The surface this binder covers is a stretch of β-strands and adjoining loops, where hydrophobic and aromatic side chains lie among polar and charged ones. It belongs to a glyoxalase/fosfomycin resistance/dioxygenase domain-containing protein from a Kiritimatiellaceae bacterium, and the binder is a 125-residue nanobody. All structures and binding outcomes here are computed, with no experiment behind them.

Target sequence: MKTMKKLSPMIPSTNMGMTKDFLVQSLGFSVVMDTPDYIITTIEGNDLHVVPSLSESPNEVSIYLEVYDVEEAWALYQRSHQKSDKVKPPFLQPYGMREFHVIIPYTNCLIFVGQKK

Starting nanobody: QVQLQESGGGLVQPGGSLRLSCAASGLRFWVYAFGWFRQAPGKEREFVAMISNIGALTDYADSVKGRFTISRDNGKNTVYLQMDSLKPEDTAVYYCAADFPGGYGRYKPEDYDSWGQGTQVTVSS

Computed backbone of the complex, before any changes:
Amino acid sequence: MKTMKKLSPMIPSTNMGMTKDFLVQSLGFSVVMDTPDYIITTIEGNDLHVVPSLSESPNEVSIYLEVYDVEEAWALYQRSHQKSDKVKPPFLQPYGMREFHVIIPYTNCLIFVGQKK
Amino acid sequence: QVQLQESGGGLVQPGGSLRLSCAASGLRFWVYAFGWFRQAPGKEREFVAMISNIGALTDYADSVKGRFTISRDNGKNTVYLQMDSLKPEDTAVYYCAADFPGGYGRYKPEDYDSWGQGTQVTVSS
């Protein structure tokens, strides 16, 4: 008997449109729903929701995006790269993941993009 | 960019203890890895300890392992180095350093973009 269908993070943004554009252009998400009060993006059946921030200082949150090929994900990011933040190419961690880290613009969300190695 | 200020250095006898603090100010303290380095007169800056952003993964130089403990308090934007069983060989200026992205394995000074001014630790009788 299954009791759970899906888990989808909801992240607050101070600029919904710009956050959406980053997810699409830099990380390869697609838009499922786009309204002033709620955005749903998806990549290969994994949803990320964007909601208006109730605060100028959104809460800290981290999201791990496990990918099949971190070098391909990195190449996509580099083609659309915004130079406002320091970002380093994928690096190996002791927990067995090769990953890179990016702040999602207009949020306080650190996204880890990684591949098991 | 994070800004760093060390404190807690001083003069201590062999076998004694000190706790160094590194106060960080700036955007998003929680995403940075931190390291402690030290420099004795006439020597190059050497790795002491590091702590990652996520999971608080730590590593230590062999010379301090078991005696020193690095920790962080994200609520106070502060990194600590607890130094126990101090030896004269630990005498140095201790520097706090920070790097984004906050991953594990940052052992070289070149891995860190931000540095404090240093605090002197002197171990002598």
């Amino acid at each position: 008997m299954k009791t759970m269908k899906k888990l989808s993070p909801m992240i607050p943004s101070t600029n919904m449109g710009m956050t959406k554009d980053f997810l699409v252009q830099s990380l390869g998400f697609s838009v499922v729903m786009d309204t002033p009060d709620y955005i749903i993006t998806t990549i290969e059946g994994n949803d990320l929701h964007v909601v208006p921030s109730l605060s100028e200082s959104p809460n800290e949150v981290s999201i791990y995006l496990e990918v099949y090929d971190v070098e391909e994900a990195w190449a996509l990011y580099q083609r659309s790269h915004q130079k406002s933040d320091k970002v380093k190419p994928p690096f190996l961690q002791p927990y067995g993941m090769r990953e890179f880290h990016v702040i999602i613009p207009y949020t306080n969300c650190l996204i880890f993009v990684g591949q098991k190695k | 960019q994070v800004q760093l200020q060390e404190s807690g250095g001083g003069l201590v006898q062999p076998g004694g203890s000190l706790r160094l603090s590194c106060a960080a100010s700036g955007l998003r303290f929680w995403v940075y890895a931190f390291g402690w380095f030290r420099q004795a007169p006439g020597k190059e800056r050497e790795f002491v300890a590091m702590i990652s952003n996520i999971g608080a993964l730590t590593d230590y130089a062999d010379s301090v392992k078991g005696r020193f403990t690095i920790s962080r308090d994200n609520g106070k934007n502060t990194v600590y180095l607890q130094m126990d069983s101090l030896k004269p060989e630990d005498t140095a200026v201790y520097y706090c350093a920070a790097d984004f992205p906050g991953g594990y394995g940052r052992y070289k000074p070149e891995d860190y973009d931000s540095w404090g001014q240093g605090t002197q630790v002197t171990v002598s009788s």

Residues are numbered sequentially along each chain, not by an antibody scheme. Substitutions are always in the binder, and each variant is built on and compared with the best design so far, the incumbent.

The first variant combines W30N in CDR1 with D99P in CDR3. W30 lies against target E60, N108 and L110 and hydrogen-bonds to E60, while D99 forms a salt bridge with target K88. There is reason to expect that the pair weakens binding. No reliable bound structure emerges; losing the broad ring, the charge or both could be responsible.

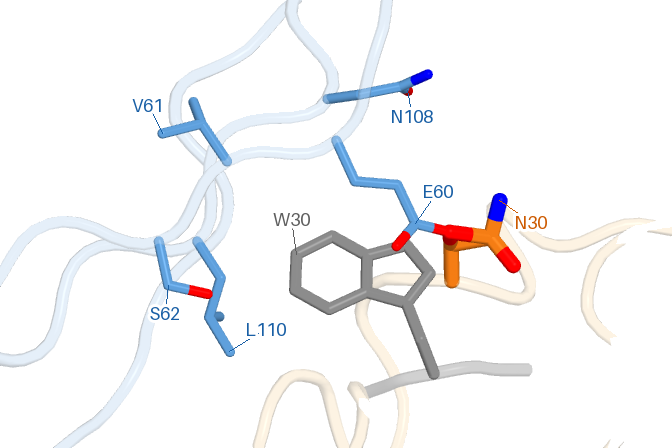
W30N beside target E60, N108 and L110, with the old side chain gray, the new one orange and target residues blue. Dashes in these pictures mark polar contacts in a single prediction; a bond that most other predictions lack is treated as absent in the text.

Next come R28S in CDR1 and D113H in CDR3. R28 rests on target I103 and hydrogen-bonds to N108 and the T107 backbone; D113 pairs with target K86. Predicted binding is worse than the incumbent's. The model cannot place this variant with confidence. Serine probably lacks arginine's reach, and histidine lacks the negative charge.

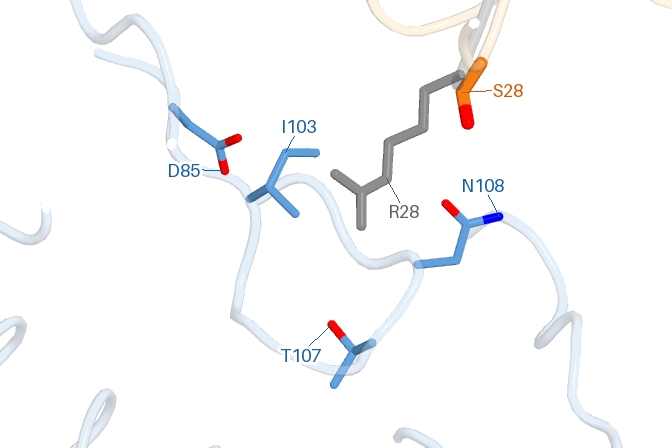
R28S near target I103, T107 and N108, with the variant laid onto the earlier design's pose.

G103Y and Y104M change neighbors in CDR3. G103 only grazes target F91, Q93 and H101, while Y104 lies on target P94 and hydrogen-bonds through its backbone to Q93. With these substitutions the modelled interaction is reinforced, and the variant becomes the incumbent. Y103 packs against target F91, Q93, F100 and H101 and hydrogen-bonds to the backbones of P89 and E99. M104 keeps its predecessor's contacts, though W30 loses its bond to E60. The likely gain is a ring filling space that glycine left empty.

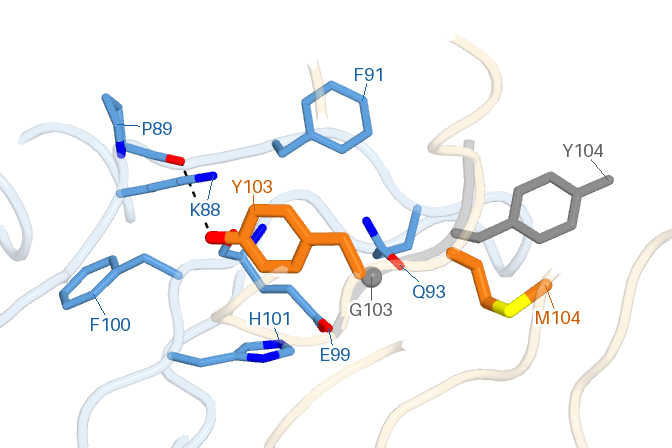
G103Y and Y104M with target P89, F91, Q93, E99, F100 and H101.

R28K is then paired with G55I in CDR2. R28 spans target I103, T107 and N108, whereas G55 has no consistent partner. Stronger binding is expected, and both substitutions are carried forward. K28 retains the I103 packing and the N108 hydrogen bond but drops the bond to T107, and I55 makes no lasting contact in this model. The contacts do not explain the improvement.

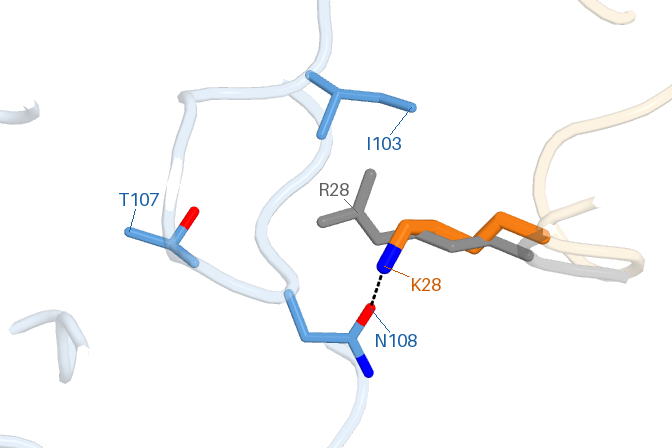
R28K with target I103, T107 and N108.

Y103S and M104L revisit CDR3, where Y103 sits among target F91, Q93 and H101, bonding to nearby backbone, and M104 touches Q93 and P94. Computed binding is far worse than the incumbent's. L104 preserves methionine's contacts, but S103 merely brushes F91 and Q93. This points to the missing tyrosine, although position 103 is not changed alone.

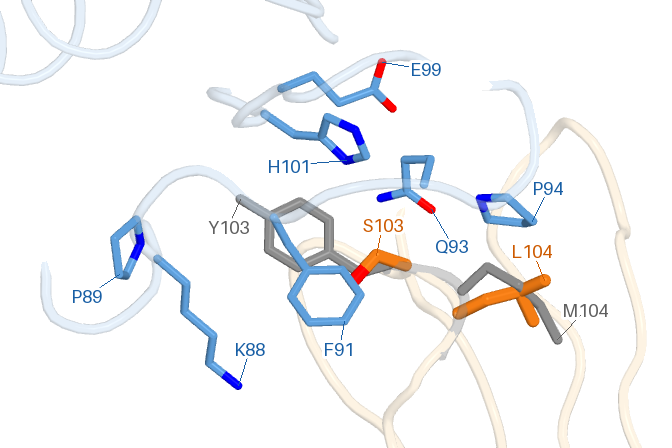
Y103S and M104L with target P89, F91, Q93, P94 and H101.

The next variant carries K28T and, in CDR3, F100P. K28 contacts target I103 and N108, and binder F100 packs against target I103 and L110. The predicted interaction is severely undermined. T28 scarcely reaches N108, and P100 lies against K86 instead. Both substitutions withdraw from target I103, and binder V31 moving onto it apparently does not compensate.

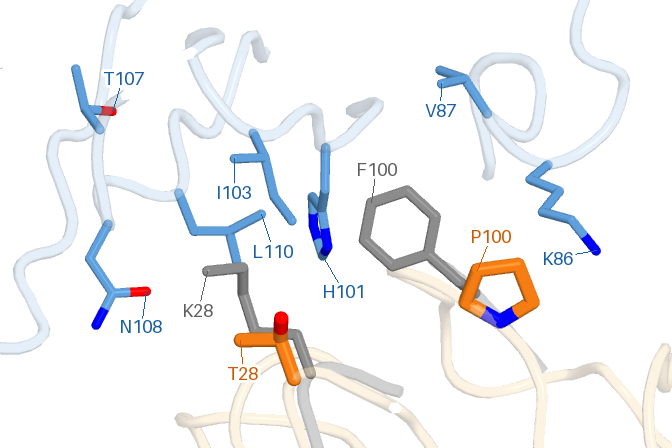
F100P and K28T with target K86, I103, N108 and L110.

F100L comes with D113N. Binder F100 covers target I103 and L110, and D113 now forms its salt bridge with target K88. There is reason to expect much weaker binding. No dependable complex is obtained. Leucine stays hydrophobic and asparagine keeps aspartate's size, so altered shape or lost charge may matter, but the two cannot be separated.

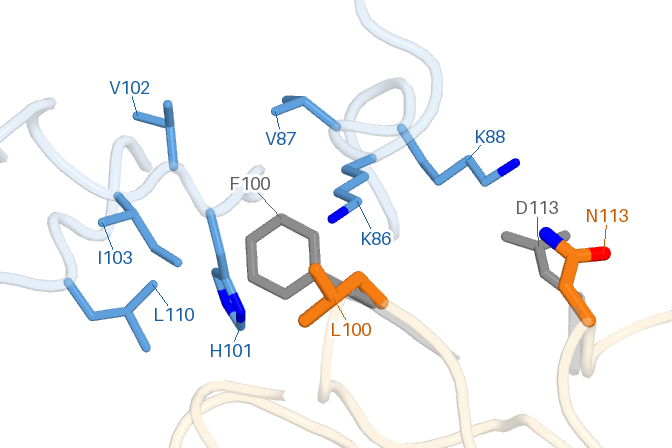
F100L and D113N with target K86, K88, I103 and L110.

W30N returns, this time with D113Y. W30 packs against target E60, V61, N108 and L110 and hydrogen-bonds to N108; D113 pairs with target K88. Binding is predicted to fall far below the incumbent's. Again the binder finds no convincing placement. Asparagine probably covers too little of the tryptophan's site, though both W30N variants also remove an aspartate.

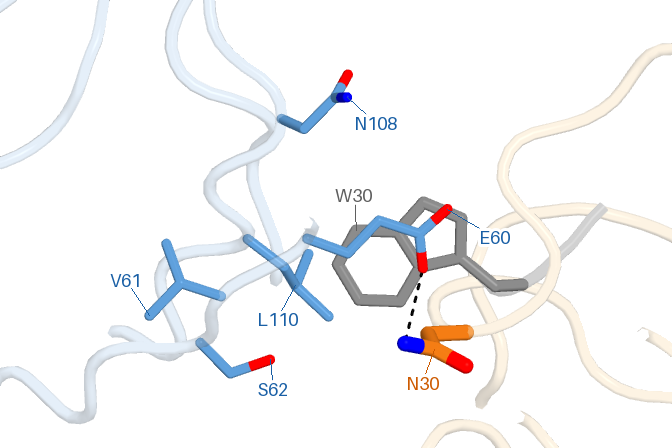
W30N with target E60, V61, N108 and L110.

I54A in CDR2 accompanies P101L in CDR3. I54 touches target F112, and P101 lies against target K88 and H101. The modelled interaction is greatly reinforced, making this the new incumbent. A54 still touches F112, while L101 settles onto target V87 and I103. Binder F100 leaves L110 but gains a backbone hydrogen bond to K88, V31 packs on target I103, and K28 bonds to the T107 backbone. Leucine plausibly fits this hydrophobic patch and lets the loop adjust, though the smaller residue at 54 may contribute.

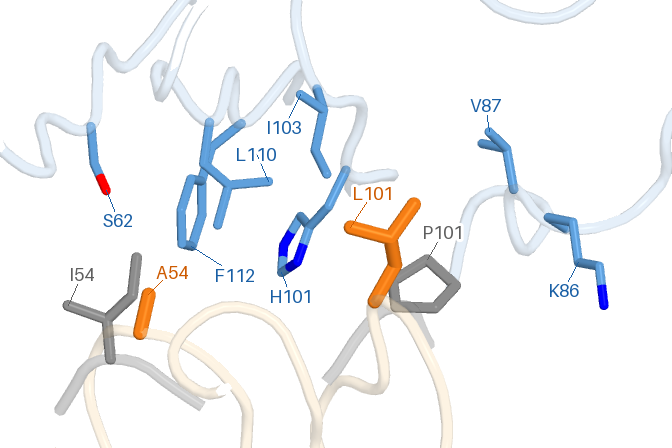
P101L and I54A with target V87, H101, I103 and F112.

W30F is tried with F100I. W30 contacts target E60, N108 and L110, and binder F100 packs on target I103 with its backbone bonded to K88. Binding is expected to be about as strong as before, so the incumbent stays. F30 keeps the packing without the hydrogen bond to N108, suggesting that the ring matters more than that bond. I100 shifts to K86 and retains the backbone bond, so an aromatic residue seems dispensable there in this setting.

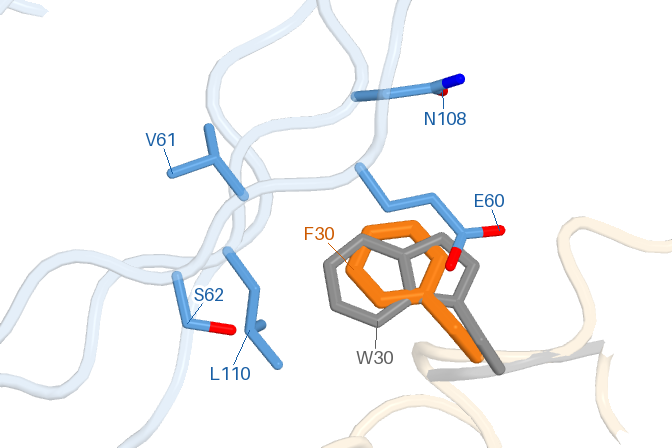
W30F with target E60, N108 and L110.

I55G and L101P restore starting residues. In the incumbent, I55 has come to rest on target Y95 and F112, and L101 lies on target V87 and I103. Predicted binding is much worse. The model settles on no trustworthy pose, consistent with one or both hydrophobic side chains helping to hold the interface.

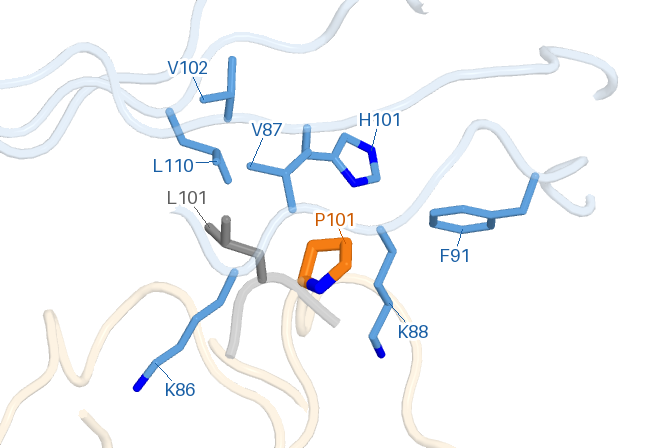
L101P with target V87, K88, H101 and L110.

K28L is combined with R106L in CDR3. K28 packs on target I103 and hydrogen-bonds to N108 and the T107 backbone; R106 lies against target K88 despite their like charges. In the prediction, the interaction is badly undermined. L28 hardly meets N108, and L106 has no stable partner. Binder F100 and L101 both leave target I103, and the backbone bond to K88 disappears. Leucine cannot replace lysine's hydrogen bonds, and removing the apparent repulsion does not rescue the variant.

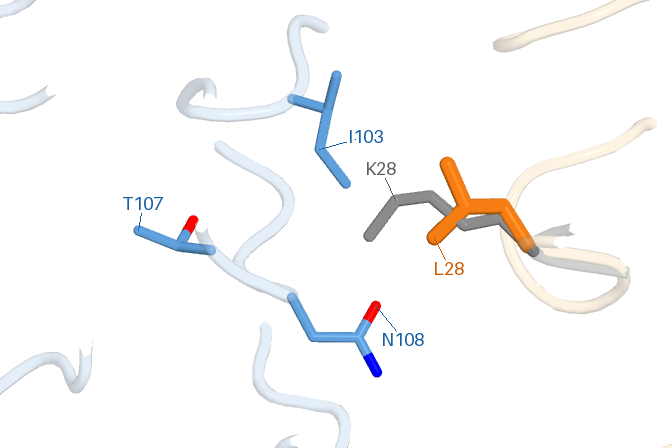
K28L with target I103, T107 and N108.

K28L appears again, now with D113F. K28 has the same partners, while D113 only skims target K86. There is reason to expect weaker binding. L28 makes glancing contact with I103 and N108, F113 holds nothing, and binder A54 leaves F112. Since D113 had little contact to lose, the long, polar-tipped lysine is the likelier loss.

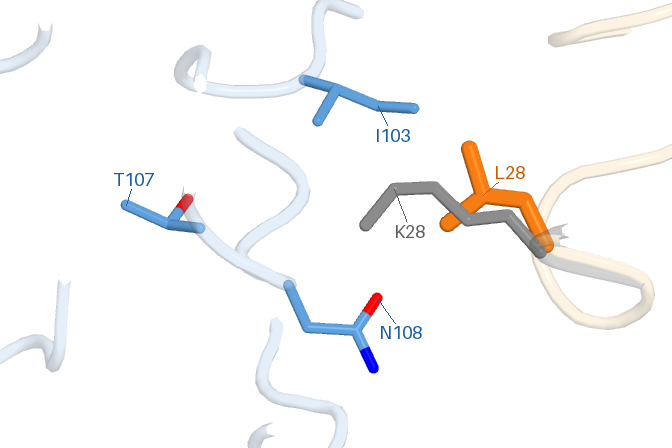
K28L alongside target I103, T107 and N108.

F100R and L101I alter adjacent CDR3 residues. F100 contacts target K88 and I103, and L101 packs on target V87 and I103. Computed binding is far poorer than the incumbent's. R100 forms a salt bridge with target D85 in place of those contacts, and I101 keeps I103 but trades V87 for H101. The A54 contact with F112 and the R106 contact with K88 also vanish. The new charge pair seems not to repay the disturbed packing.

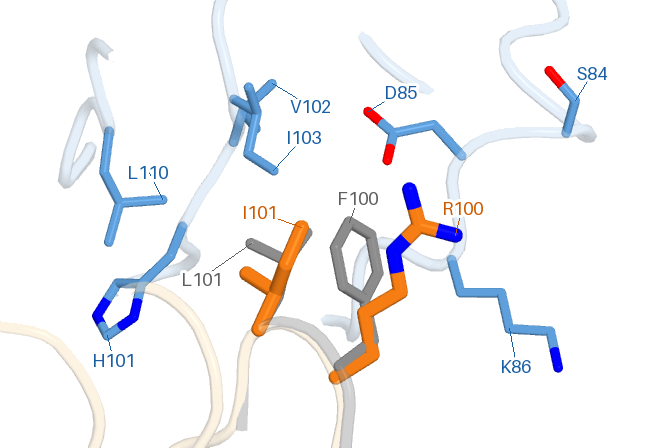
L101I and F100R with target D85, H101 and I103.

N53Y in CDR2 is joined by R106D. N53 hydrogen-bonds to target H101, and R106 lies against target K88. The predicted interaction is sharply undermined. Yet Y53 keeps the hydrogen bond and adds packing on H101 and L110, and D106 forms a salt bridge with K88. The cost may lie elsewhere: W30 loses its bond to N108, I55 leaves F112, and binder F100 loses its backbone bond to K88. Attractive local contacts can come with a poorer overall fit.

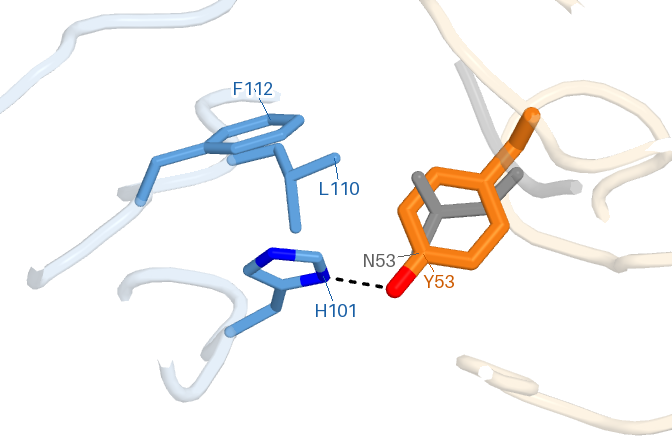
N53Y with target H101, L110 and F112.

The best design overall is the incumbent established by I54A and P101L, which also carries R28K, G55I, G103Y and Y104M. Its interface is modelled with confidence, and it is predicted to bind far better than the starting nanobody.

Final nanobody: QVQLQESGGGLVQPGGSLRLSCAASGLKFWVYAFGWFRQAPGKEREFVAMISNAIALTDYADSVKGRFTISRDNGKNTVYLQMDSLKPEDTAVYYCAADFLGYMGRYKPEDYDSWGQGTQVTVSS

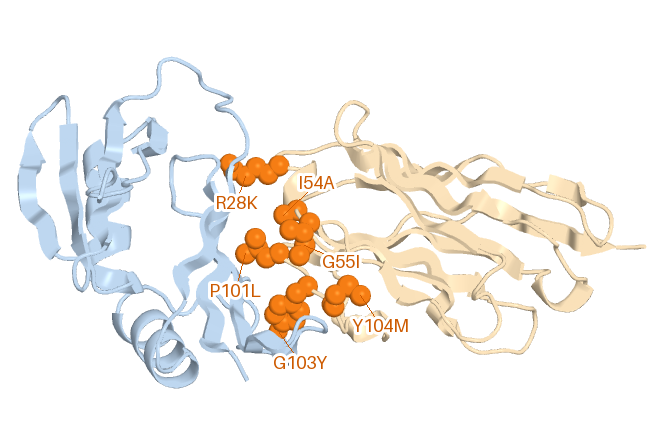
The final complex, with the target pale blue, the binder pale orange and side chains that differ from the start as orange spheres.

What the predictions favor, allowing that every substitution was made in a pair, is close packing across the strands with hydrogen bonds at their edges. In CDR3, they favor tyrosine at binder 103 against target F91, Q93 and H101, and leucine at 101 against target V87 and I103. Binder 100 suits phenylalanine or isoleucine, with its backbone bonded to target K88, and methionine serves at 104 over target P94. In CDR1, position 28 wants a long, basic side chain reaching target I103 and N108, and position 30 an aromatic ring over E60, N108 and L110. In CDR2, the favored combination is asparagine at 53 beside target H101, with alanine at 54 and isoleucine at 55 near F112.

The predictions also favor keeping binder D99, R106 and D113, since every variant replacing one fares worse, though never with that change alone. They argue against serine, threonine or leucine at 28, asparagine at 30, proline, leucine or arginine at 100, proline or isoleucine at 101, tyrosine at 53 and a small residue at 103, and against adding salt bridges at the expense of existing packing.